# Side-chain swaps in a nanobody against trigger factor

The surface this nanobody covers is a patch of aromatic and aliphatic side chains, bordered by loops and positively charged residues. It belongs to the FKBP-type PPIase domain of trigger factor from Anaplasma phagocytophilum. All structures and outcomes here are computed, not measured, and come from assessing the interface in predicted complexes.

Target sequence: GDRVTISYRSAFKGKALRGGSAQGFTFVLGKGQLLEQFERQIVGMKKGESKEFKLEFPLDYMAKHFAGKEVDMHVTVERLSVKDEI

Starting nanobody: QVQLVESGGGLVRPGGSLRLSCAASGSDLDIDSMGWYRQAPGKQRELVARIGEDGTANYADSVKGRFTISRDNAKNAVYLQMNSLKPEDTAVYYCNARPITIHLREYWGQGTQVTVSS

Modelled complex:
């Protein structure tokens, strides 16, 4: 999958979440490094594009601090690298 | 980046005890939960015990009443007291840490061998 670098922030009930932001987080699409519904929001975004959406965490989410919460997300794509597998 | 350093494994007779230790180090350590997993030869890695920042612990059924997990939040360290050890507890034990972050990342130690044998 493509390699993507994003920055994001989040809010729960209007307040920033502990651990809910990142700058320059790089991941590979389709490798399970983000919640699937979060990753789907990033698919098709272009470099420099920002998007806002709601993200609902399952009750059994591995990071307990977020489990069961619906958060407001703001995401910016900083870099996109199309990595062709040989 | 978080590095996990395990210690306390070894060889012990059935009915014996061992105490495993694991400390997390690195920058920006904001750890939600820590835990121990084990993998016996030819088997899948399985959860043994996990403890959250608030001290809430969960155990595999096979170890309840024999193993106790504890945590020192100031040191970002997790411990596993293993009592009444059985041959079926023989495995490589891995420390795991899950940071407080939206992206799905967790950290693993290199593992420590526990052997329970007559």
């Amino acid at each position: 999958g493509d390699r993507v670098t994003i920055s994001y922030r989040s809010a729960f009930k209007g307040k920033a979440l502990r651990g809910g932001s990142a700058q320059g987080f790089t991941f590979v699409l389709g490798k399970g490094q983000l919640l699937e519904q979060f990753e789907r929001q990033i698919v098709g975004m272009k470099k420099g594009e920002s998007k806002e959406f709601k993200l609902e965490f399952p009750l059994d989410y591995m990071a307990k601090h977020f489990a069961g919460k619906e958060v407001d997300m703001h995401v910016t794509v900083e870099r996109l690298s199309v990595k062709d597998e040989i | 980046q978080v590095q996990l350093v395990e210690s306390g494994g070894g060889l012990v007779r059935p009915g014996g005890s061992l105490r495993l230790s694991c400390a997390a180090s690195g920058s920006d350590l904001d750890i939600d939960s820590m835990g121990w997993y084990r993998q016996a030869p030819g088997k899948q890695r399985e959860l043994v015990a996990r403890i959250g920042e608030d001290g809430t612990a969960n155990y595999a059924d096979s170890v309840k009443g024999r193993f106790t997990i504890s945590r020192d939040n100031a040191k970002n360290a997790v411990y596993l007291q293993m009592n009444s050890l059985k041959p079926e507890d023989t495995a490589v034990y891995y420390c795991n840490a899950r940071p407080i972050t939206i992206h799905l990342r967790e950290y693993w130690g290199q593992g420590t061998q526990v052997t329970v044998s007559s």

Residues are numbered sequentially along each chain, with no antibody numbering scheme. Every swap is in the binder, and each mutant is compared with the template, the best design up to that point.

## p.Leu104Arg

What happens when arginine replaces this CDR3 leucine? Predicted affinity increases, and the mutant becomes the template.

Leucine lies against the target's Gln33, Leu34, Tyr61 and Met62, with a main-chain hydrogen bond to Gln33. Arginine keeps that bond, trades packing on Leu34 for Leu35, and adds hydrogen bonds to the backbone of target Gly32 and Leu34. Its long stem probably serves as leucine did while its polar tip reaches the loop's carbonyls.

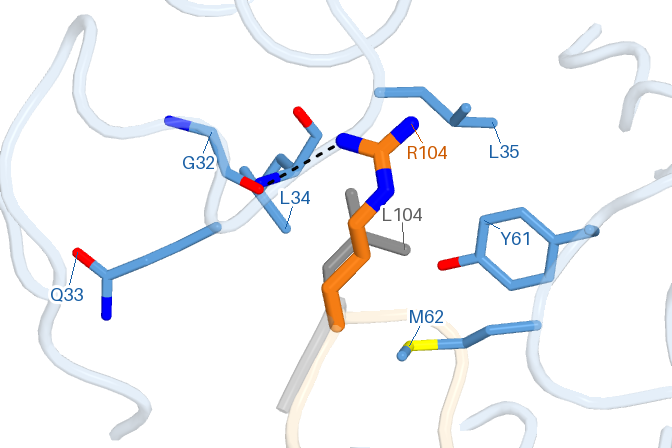
The p.Leu104Arg swap near target Gly32, Gln33, Leu34 and Met62, with the old side chain gray, the new one orange and target residues blue. In every panel, a dashed line is a polar contact in that particular model; the text goes by what most predictions agree on, which may be fewer bonds.

## p.Thr101Lys

How does lysine fare in place of this CDR3 threonine? The mutant is a poorer predicted binder.

Threonine only grazes the target's Gly19, Tyr61, Ala63 and Phe66. Lysine rests on Gly19 and hydrogen-bonds to the backbone of target Ser21. However, binder Asp32 and Ile102 lose their hydrogen bonds to target Lys64 and Tyr61, and binder Arg104 stops packing on Gln33. Accommodating the longer side chain may shift the binder.

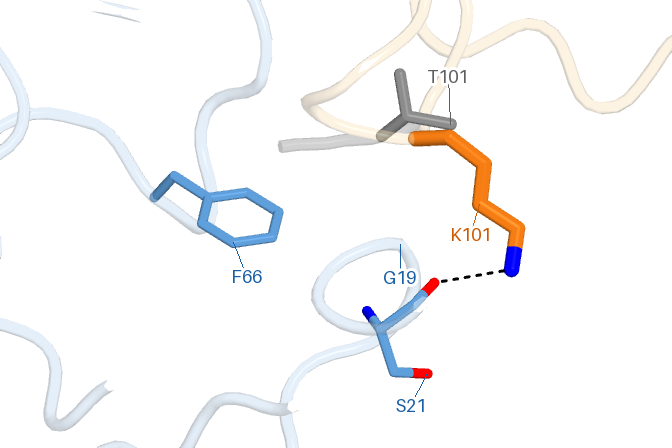
The p.Thr101Lys swap with target Gly19, Ser21 and Phe66.

## p.Arg104Pro

What does proline do at position 104? Predicted binding is weaker.

Arginine's hydrogen bonds to the target's Gly32–Leu34 loop disappear, and proline merely brushes Gln33, Leu34 and Tyr61. Binder Asp32 also comes off target Ala63. Proline has neither a backbone NH nor a polar tip, which likely makes it a poor partner for this loop.

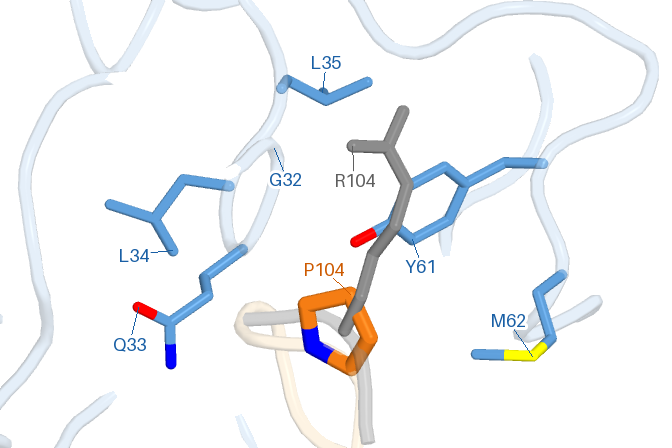
The p.Arg104Pro swap with target Gly32 to Leu35, Tyr61 and Met62.

## p.Asp32Val

What follows when this CDR1 aspartate becomes valine? The swap is predicted to be very harmful.

Aspartate sits against target Ala63 and hydrogen-bonds to the backbone of Lys64, in a helical stretch. Valine is similar in size but cannot accept a hydrogen bond, a plausible cause. The mutant cannot be placed reliably on the target, so its contacts are unknown.

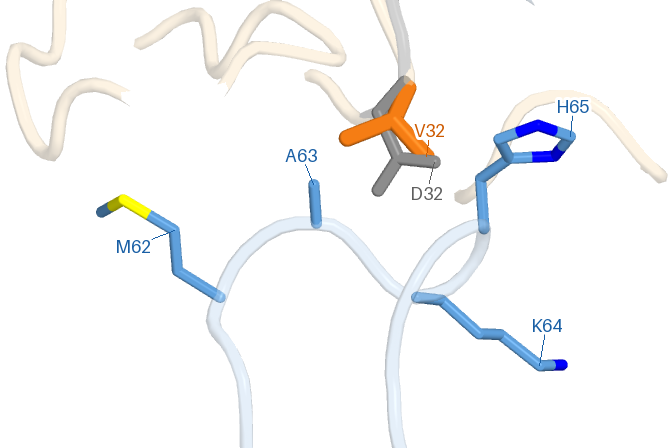
The p.Asp32Val mutant laid onto the earlier design's pose, with target Met62 to His65.

## p.Asp32Ala

How does the smaller alanine compare with aspartate? Predicted affinity decreases sharply.

Again no dependable arrangement emerges. Alanine is unlikely to crowd anything, so the likelier problem, shared with valine, is losing the carboxylate that can bond to the target's Lys64 backbone.

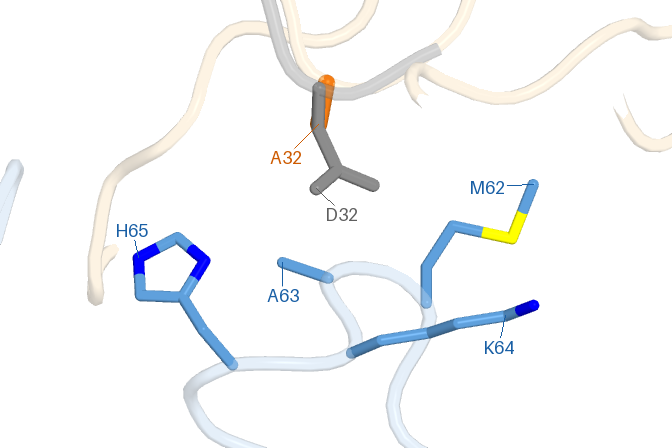
The p.Asp32Ala swap with target Met62, Ala63, Lys64 and His65.

## p.Ile102Pro + p.His103Phe + p.Arg104Gly

What is the effect of changing these CDR3 neighbours together? This is a far poorer predicted binder.

In the template, Ile102 nestles among the target's Tyr8, Gly20, Phe38, Phe57, Phe66 and Met73. Binder His103 hydrogen-bonds to Tyr8 and leans on Phe25, while Arg104 holds the Gly32–Leu34 loop. The swaps constrain the backbone and remove polar groups, and the mutant's position is uncertain. No single swap can be assigned the loss.

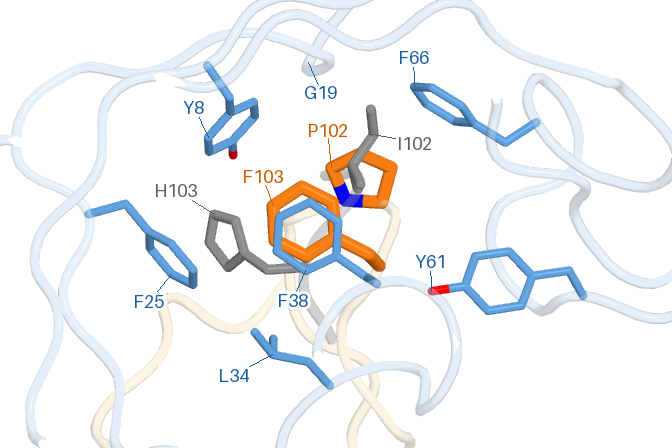
The p.Ile102Pro and p.His103Phe swaps with target residues including Tyr8, Phe25, Phe38 and Phe66.

## p.Ile102Val

What comes of shortening residue 102 by one carbon? Predicted affinity decreases.

Valine keeps isoleucine's aromatic partners and the backbone hydrogen bond to target Tyr61, but no longer reaches Met73. Binder His103 loses its hydrogen bonds to Tyr8, and binder Ile100 leaves Phe66. New contacts from binder Arg105 to target Phe25 and Thr26 do not compensate. A well-filled pocket seems to help seat the neighbouring residues too.

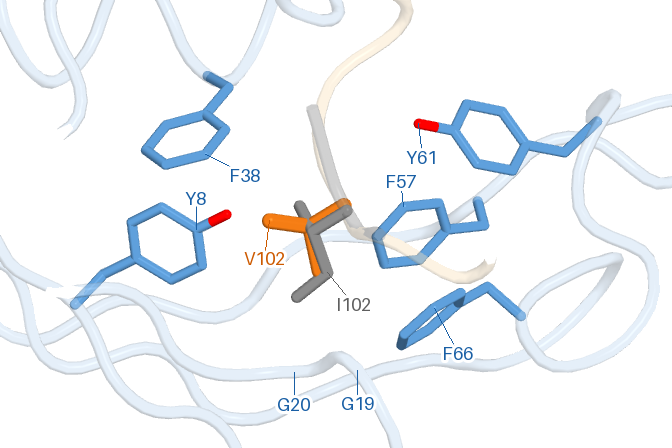
The p.Ile102Val swap with target residues including Tyr8, Phe38, Phe57 and Phe66.

## p.Arg98Glu

How does a charge reversal early in CDR3 play out? It is predicted to be harmful.

Both arginine and glutamate lie against target Met62, so the differences appear elsewhere. Binder Asp32 loses its hold on Ala63 and Lys64, and binder Arg104 loses its hydrogen bond to Leu34. Arginine may help position these residues, although the contacts do not show how.

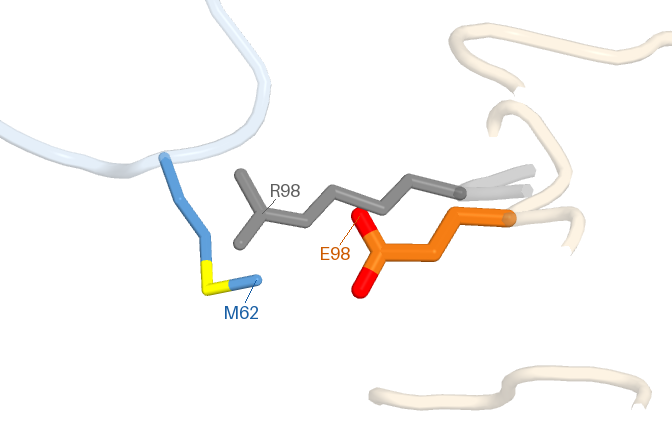
The p.Arg98Glu swap beside target Met62.

## p.Ile100Tyr

What happens with an aromatic ring at CDR3 position 100? Predicted binding is much weaker.

Isoleucine fits against the target's Arg18, His65 and Phe66. With tyrosine, the modelling yields no trustworthy complex. A broad, rigid ring may be too much for the space among those side chains.

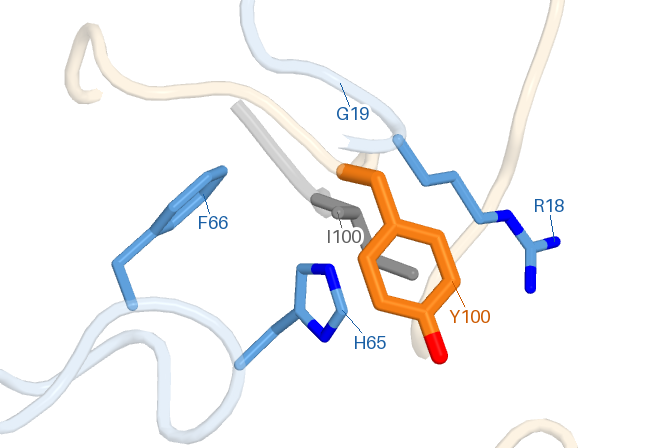
The p.Ile100Tyr swap with target Arg18, Gly19, His65 and Phe66.

## p.Asp54Glu

What does lengthening this CDR2 acid do? The swap is predicted to be harmless, with no clear gain, and the template keeps aspartate.

Aspartate forms a salt bridge with target Lys64, whereas glutamate has no consistent partner on the target. That bridge apparently contributes little, as is common for ion pairs exposed to water.

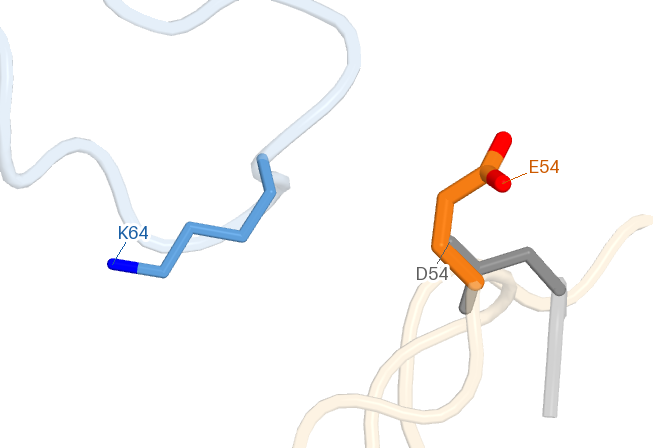
The p.Asp54Glu swap beside target Lys64.

## p.Asp32Tyr

How does tyrosine perform at CDR1 position 32? The mutant is a poorer predicted binder.

Aspartate's contacts with target Ala63 and Lys64 vanish, and tyrosine finds no lasting replacement. Binder Asp30 loses its salt bridge to Arg18, and binder Ile100 comes off Arg18 and His65. Binder Thr101 gains hydrogen bonds to Gly19 and Tyr61, and binder Arg105 meets Phe25, suggesting a shifted fit. The missing carboxylate is again the likely cause, though why tyrosine costs less than valine or alanine is unclear.

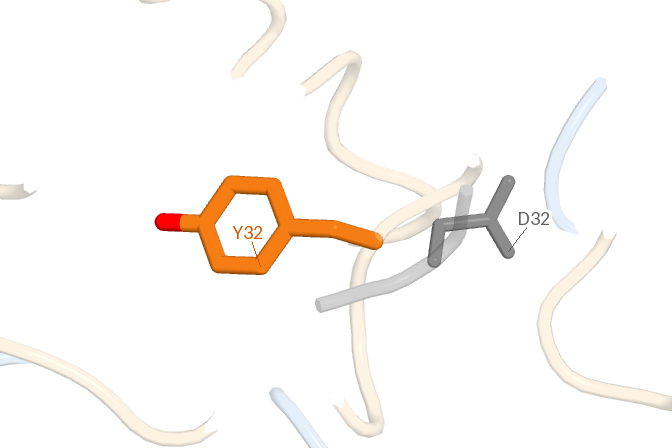
The p.Asp32Tyr swap, with the old binder laid onto the new pose and no target residue close enough to draw.

## p.His103Leu

What results from putting leucine in place of this CDR3 histidine? Predicted affinity falls steeply.

Histidine hydrogen-bonds to target Tyr8 through both side chain and backbone, and rests on Phe25, both strand residues. Leucine offers neither a ring nor a polar side chain, and the mutant has no convincing placement. This spot probably needs histidine's combination of flat shape and hydrogen bonding.

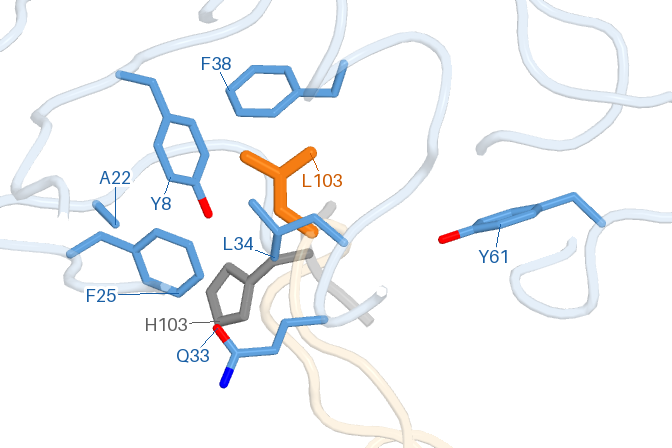
The p.His103Leu swap with target residues including Tyr8, Ala22 and Phe25.

## p.Ile102Met + p.His103Leu + p.Arg104Pro

How does this combination in CDR3 fare? It is predicted to be very harmful.

The template uses these positions to fill the target's aromatic pocket, bond to Tyr8 and grip the Gly32–Leu34 loop. The mutant's contacts cannot be read with confidence. Since p.His103Leu and p.Arg104Pro each weaken predicted binding alone, the result says little about methionine at 102.

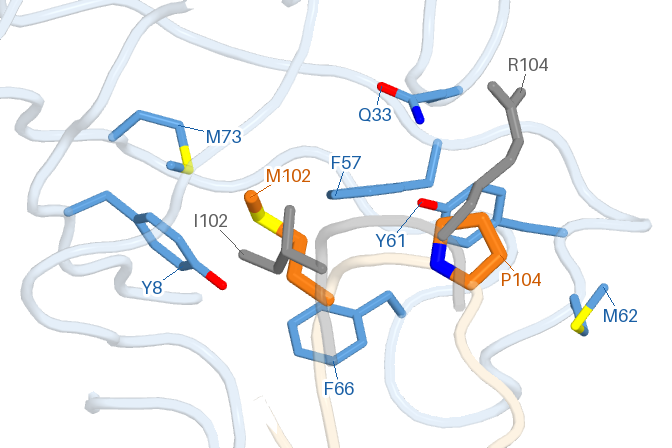
The p.Ile102Met and p.Arg104Pro swaps with target residues including Gln33, Phe57, Tyr61 and Met73.

## p.Arg98Gly

What happens when position 98 has no side chain? Predicted binding is far weaker.

Glycine cannot reproduce arginine's packing on target Met62, and the complex is left poorly defined. Glutamate keeps that packing and costs less, which suggests that side-chain bulk matters here. Glycine may also loosen CDR3.

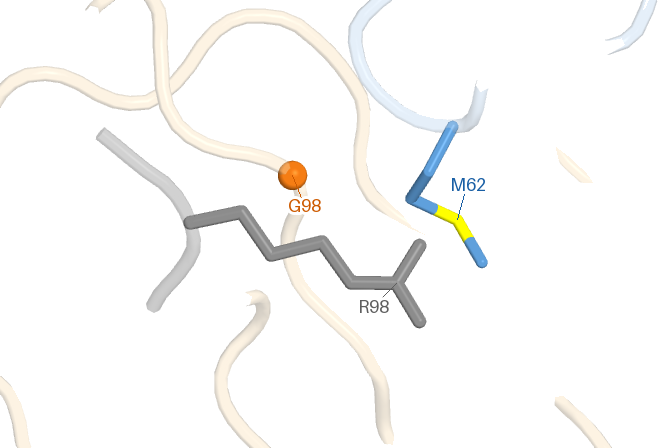
The p.Arg98Gly swap beside target Met62.

## p.Thr101Gly

What does glycine do at position 101? It makes a much poorer predicted binder.

No reliable binding geometry is found, and threonine's faint contacts with target Gly19, Tyr61, Ala63 and Phe66 hardly explain so large a loss. Taken with the lysine mutant, this hints that a compact, branched residue maintains the shape of CDR3.

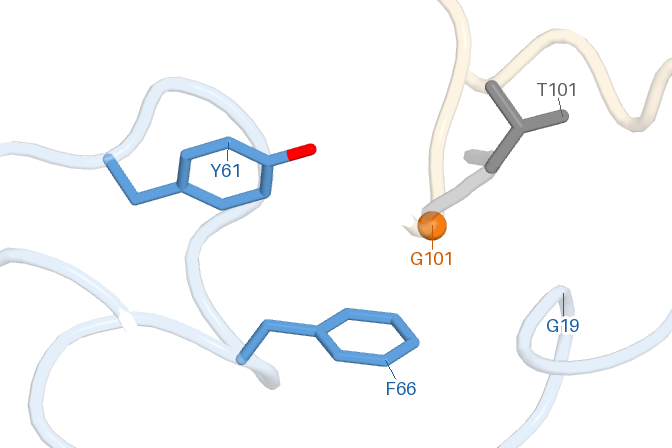
The p.Thr101Gly swap with target Gly19, Tyr61 and Phe66.

## p.Asp30Glu + p.Thr56Trp + p.Ile100Met

What comes of one swap in each CDR? Predicted binding is stronger, and all three enter the template.

In CDR1, glutamate preserves aspartate's salt bridge with target Arg18. In CDR2, threonine has no regular target contact, while tryptophan lies against Lys64, whose hydrocarbon stem can suit an aromatic face. In CDR3, methionine keeps isoleucine's partners Arg18, His65 and Phe66, perhaps flexing to fit where tyrosine cannot. None of these swaps is tested alone, so the gain belongs to the set.

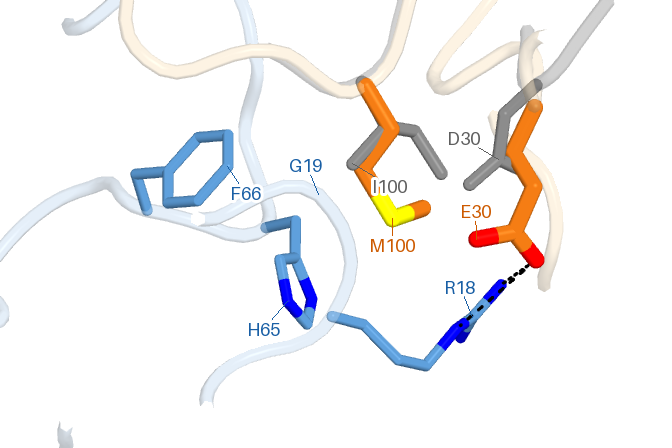
The p.Ile100Met and p.Asp30Glu swaps with target Arg18, Gly19, His65 and Phe66.

## p.Pro99Ile

What follows when isoleucine replaces this CDR3 proline? The swap is predicted to be helpful and is carried forward.

Both residues only skim target Ala63. The change appears further along, where binder Ile102 gains a main-chain hydrogen bond with target Gly19, a bond also present in the starting design. Removing proline's constraint may let the loop settle more favorably.

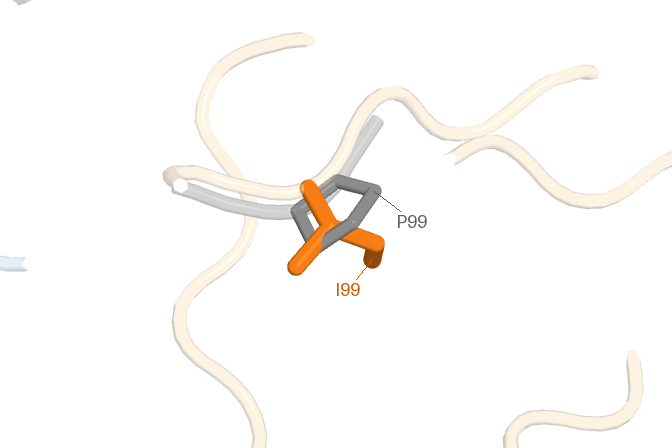
The p.Pro99Ile swap, with no target residue close enough to draw.

## The best design

The best design carries p.Asp30Glu + p.Thr56Trp + p.Pro99Ile + p.Ile100Met + p.Leu104Arg. It is a far better predicted binder than the starting nanobody, although its modelled interface is only moderately confident.

Its sequence: QVQLVESGGGLVRPGGSLRLSCAASGSDLEIDSMGWYRQAPGKQRELVARIGEDGWANYADSVKGRFTISRDNAKNAVYLQMNSLKPEDTAVYYCNARIMTIHRREYWGQGTQVTVSS

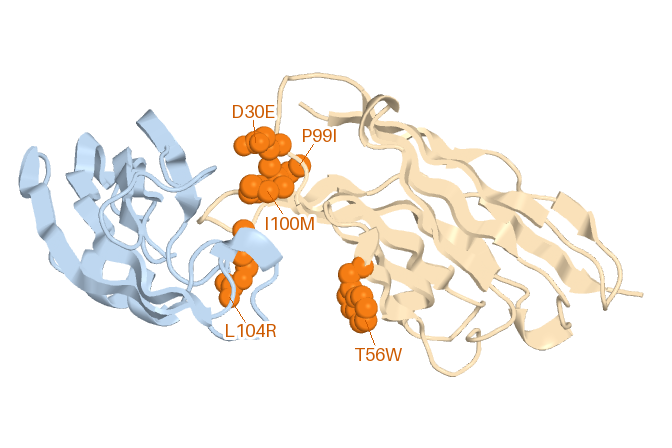
The whole final complex, with the target pale blue, the binder pale orange and side chains that differ from the start shown as orange spheres.

## What this target wants from a binder

The predictions favor a CDR3 that fills the target's aromatic pocket and hydrogen-bonds around its rim. At binder position 102, they prefer isoleucine to the shorter valine, with isoleucine reaching Met73 among Phe38, Phe57 and Phe66. Position 103 suits histidine's polar ring, against target Tyr8 and Phe25. Position 104 suits arginine, which both packs and bonds to the target's Gly32–Leu34 backbone. Position 100 takes isoleucine or methionine against target Arg18, His65 and Phe66.

Around this core, the models favor binder Asp32 for the target's backbone at Lys64 and His65, and binder Arg98 for Met62. Threonine at 101 and isoleucine at 99 seem to act through loop shape. Acids at binder positions 30 and 53 pair with target Arg18, though their individual worth is untested. The salt bridge from binder Asp54 looks dispensable, and the role of binder Trp56 is uncertain, as it is not among the best design's main contacts.

The predictions argue most strongly against valine or alanine at 32, glycine at 98 or 101, tyrosine at 100 and leucine at 103. Tyrosine at 32, glutamate at 98, lysine at 101, valine at 102 and proline at 104 carry smaller predicted costs.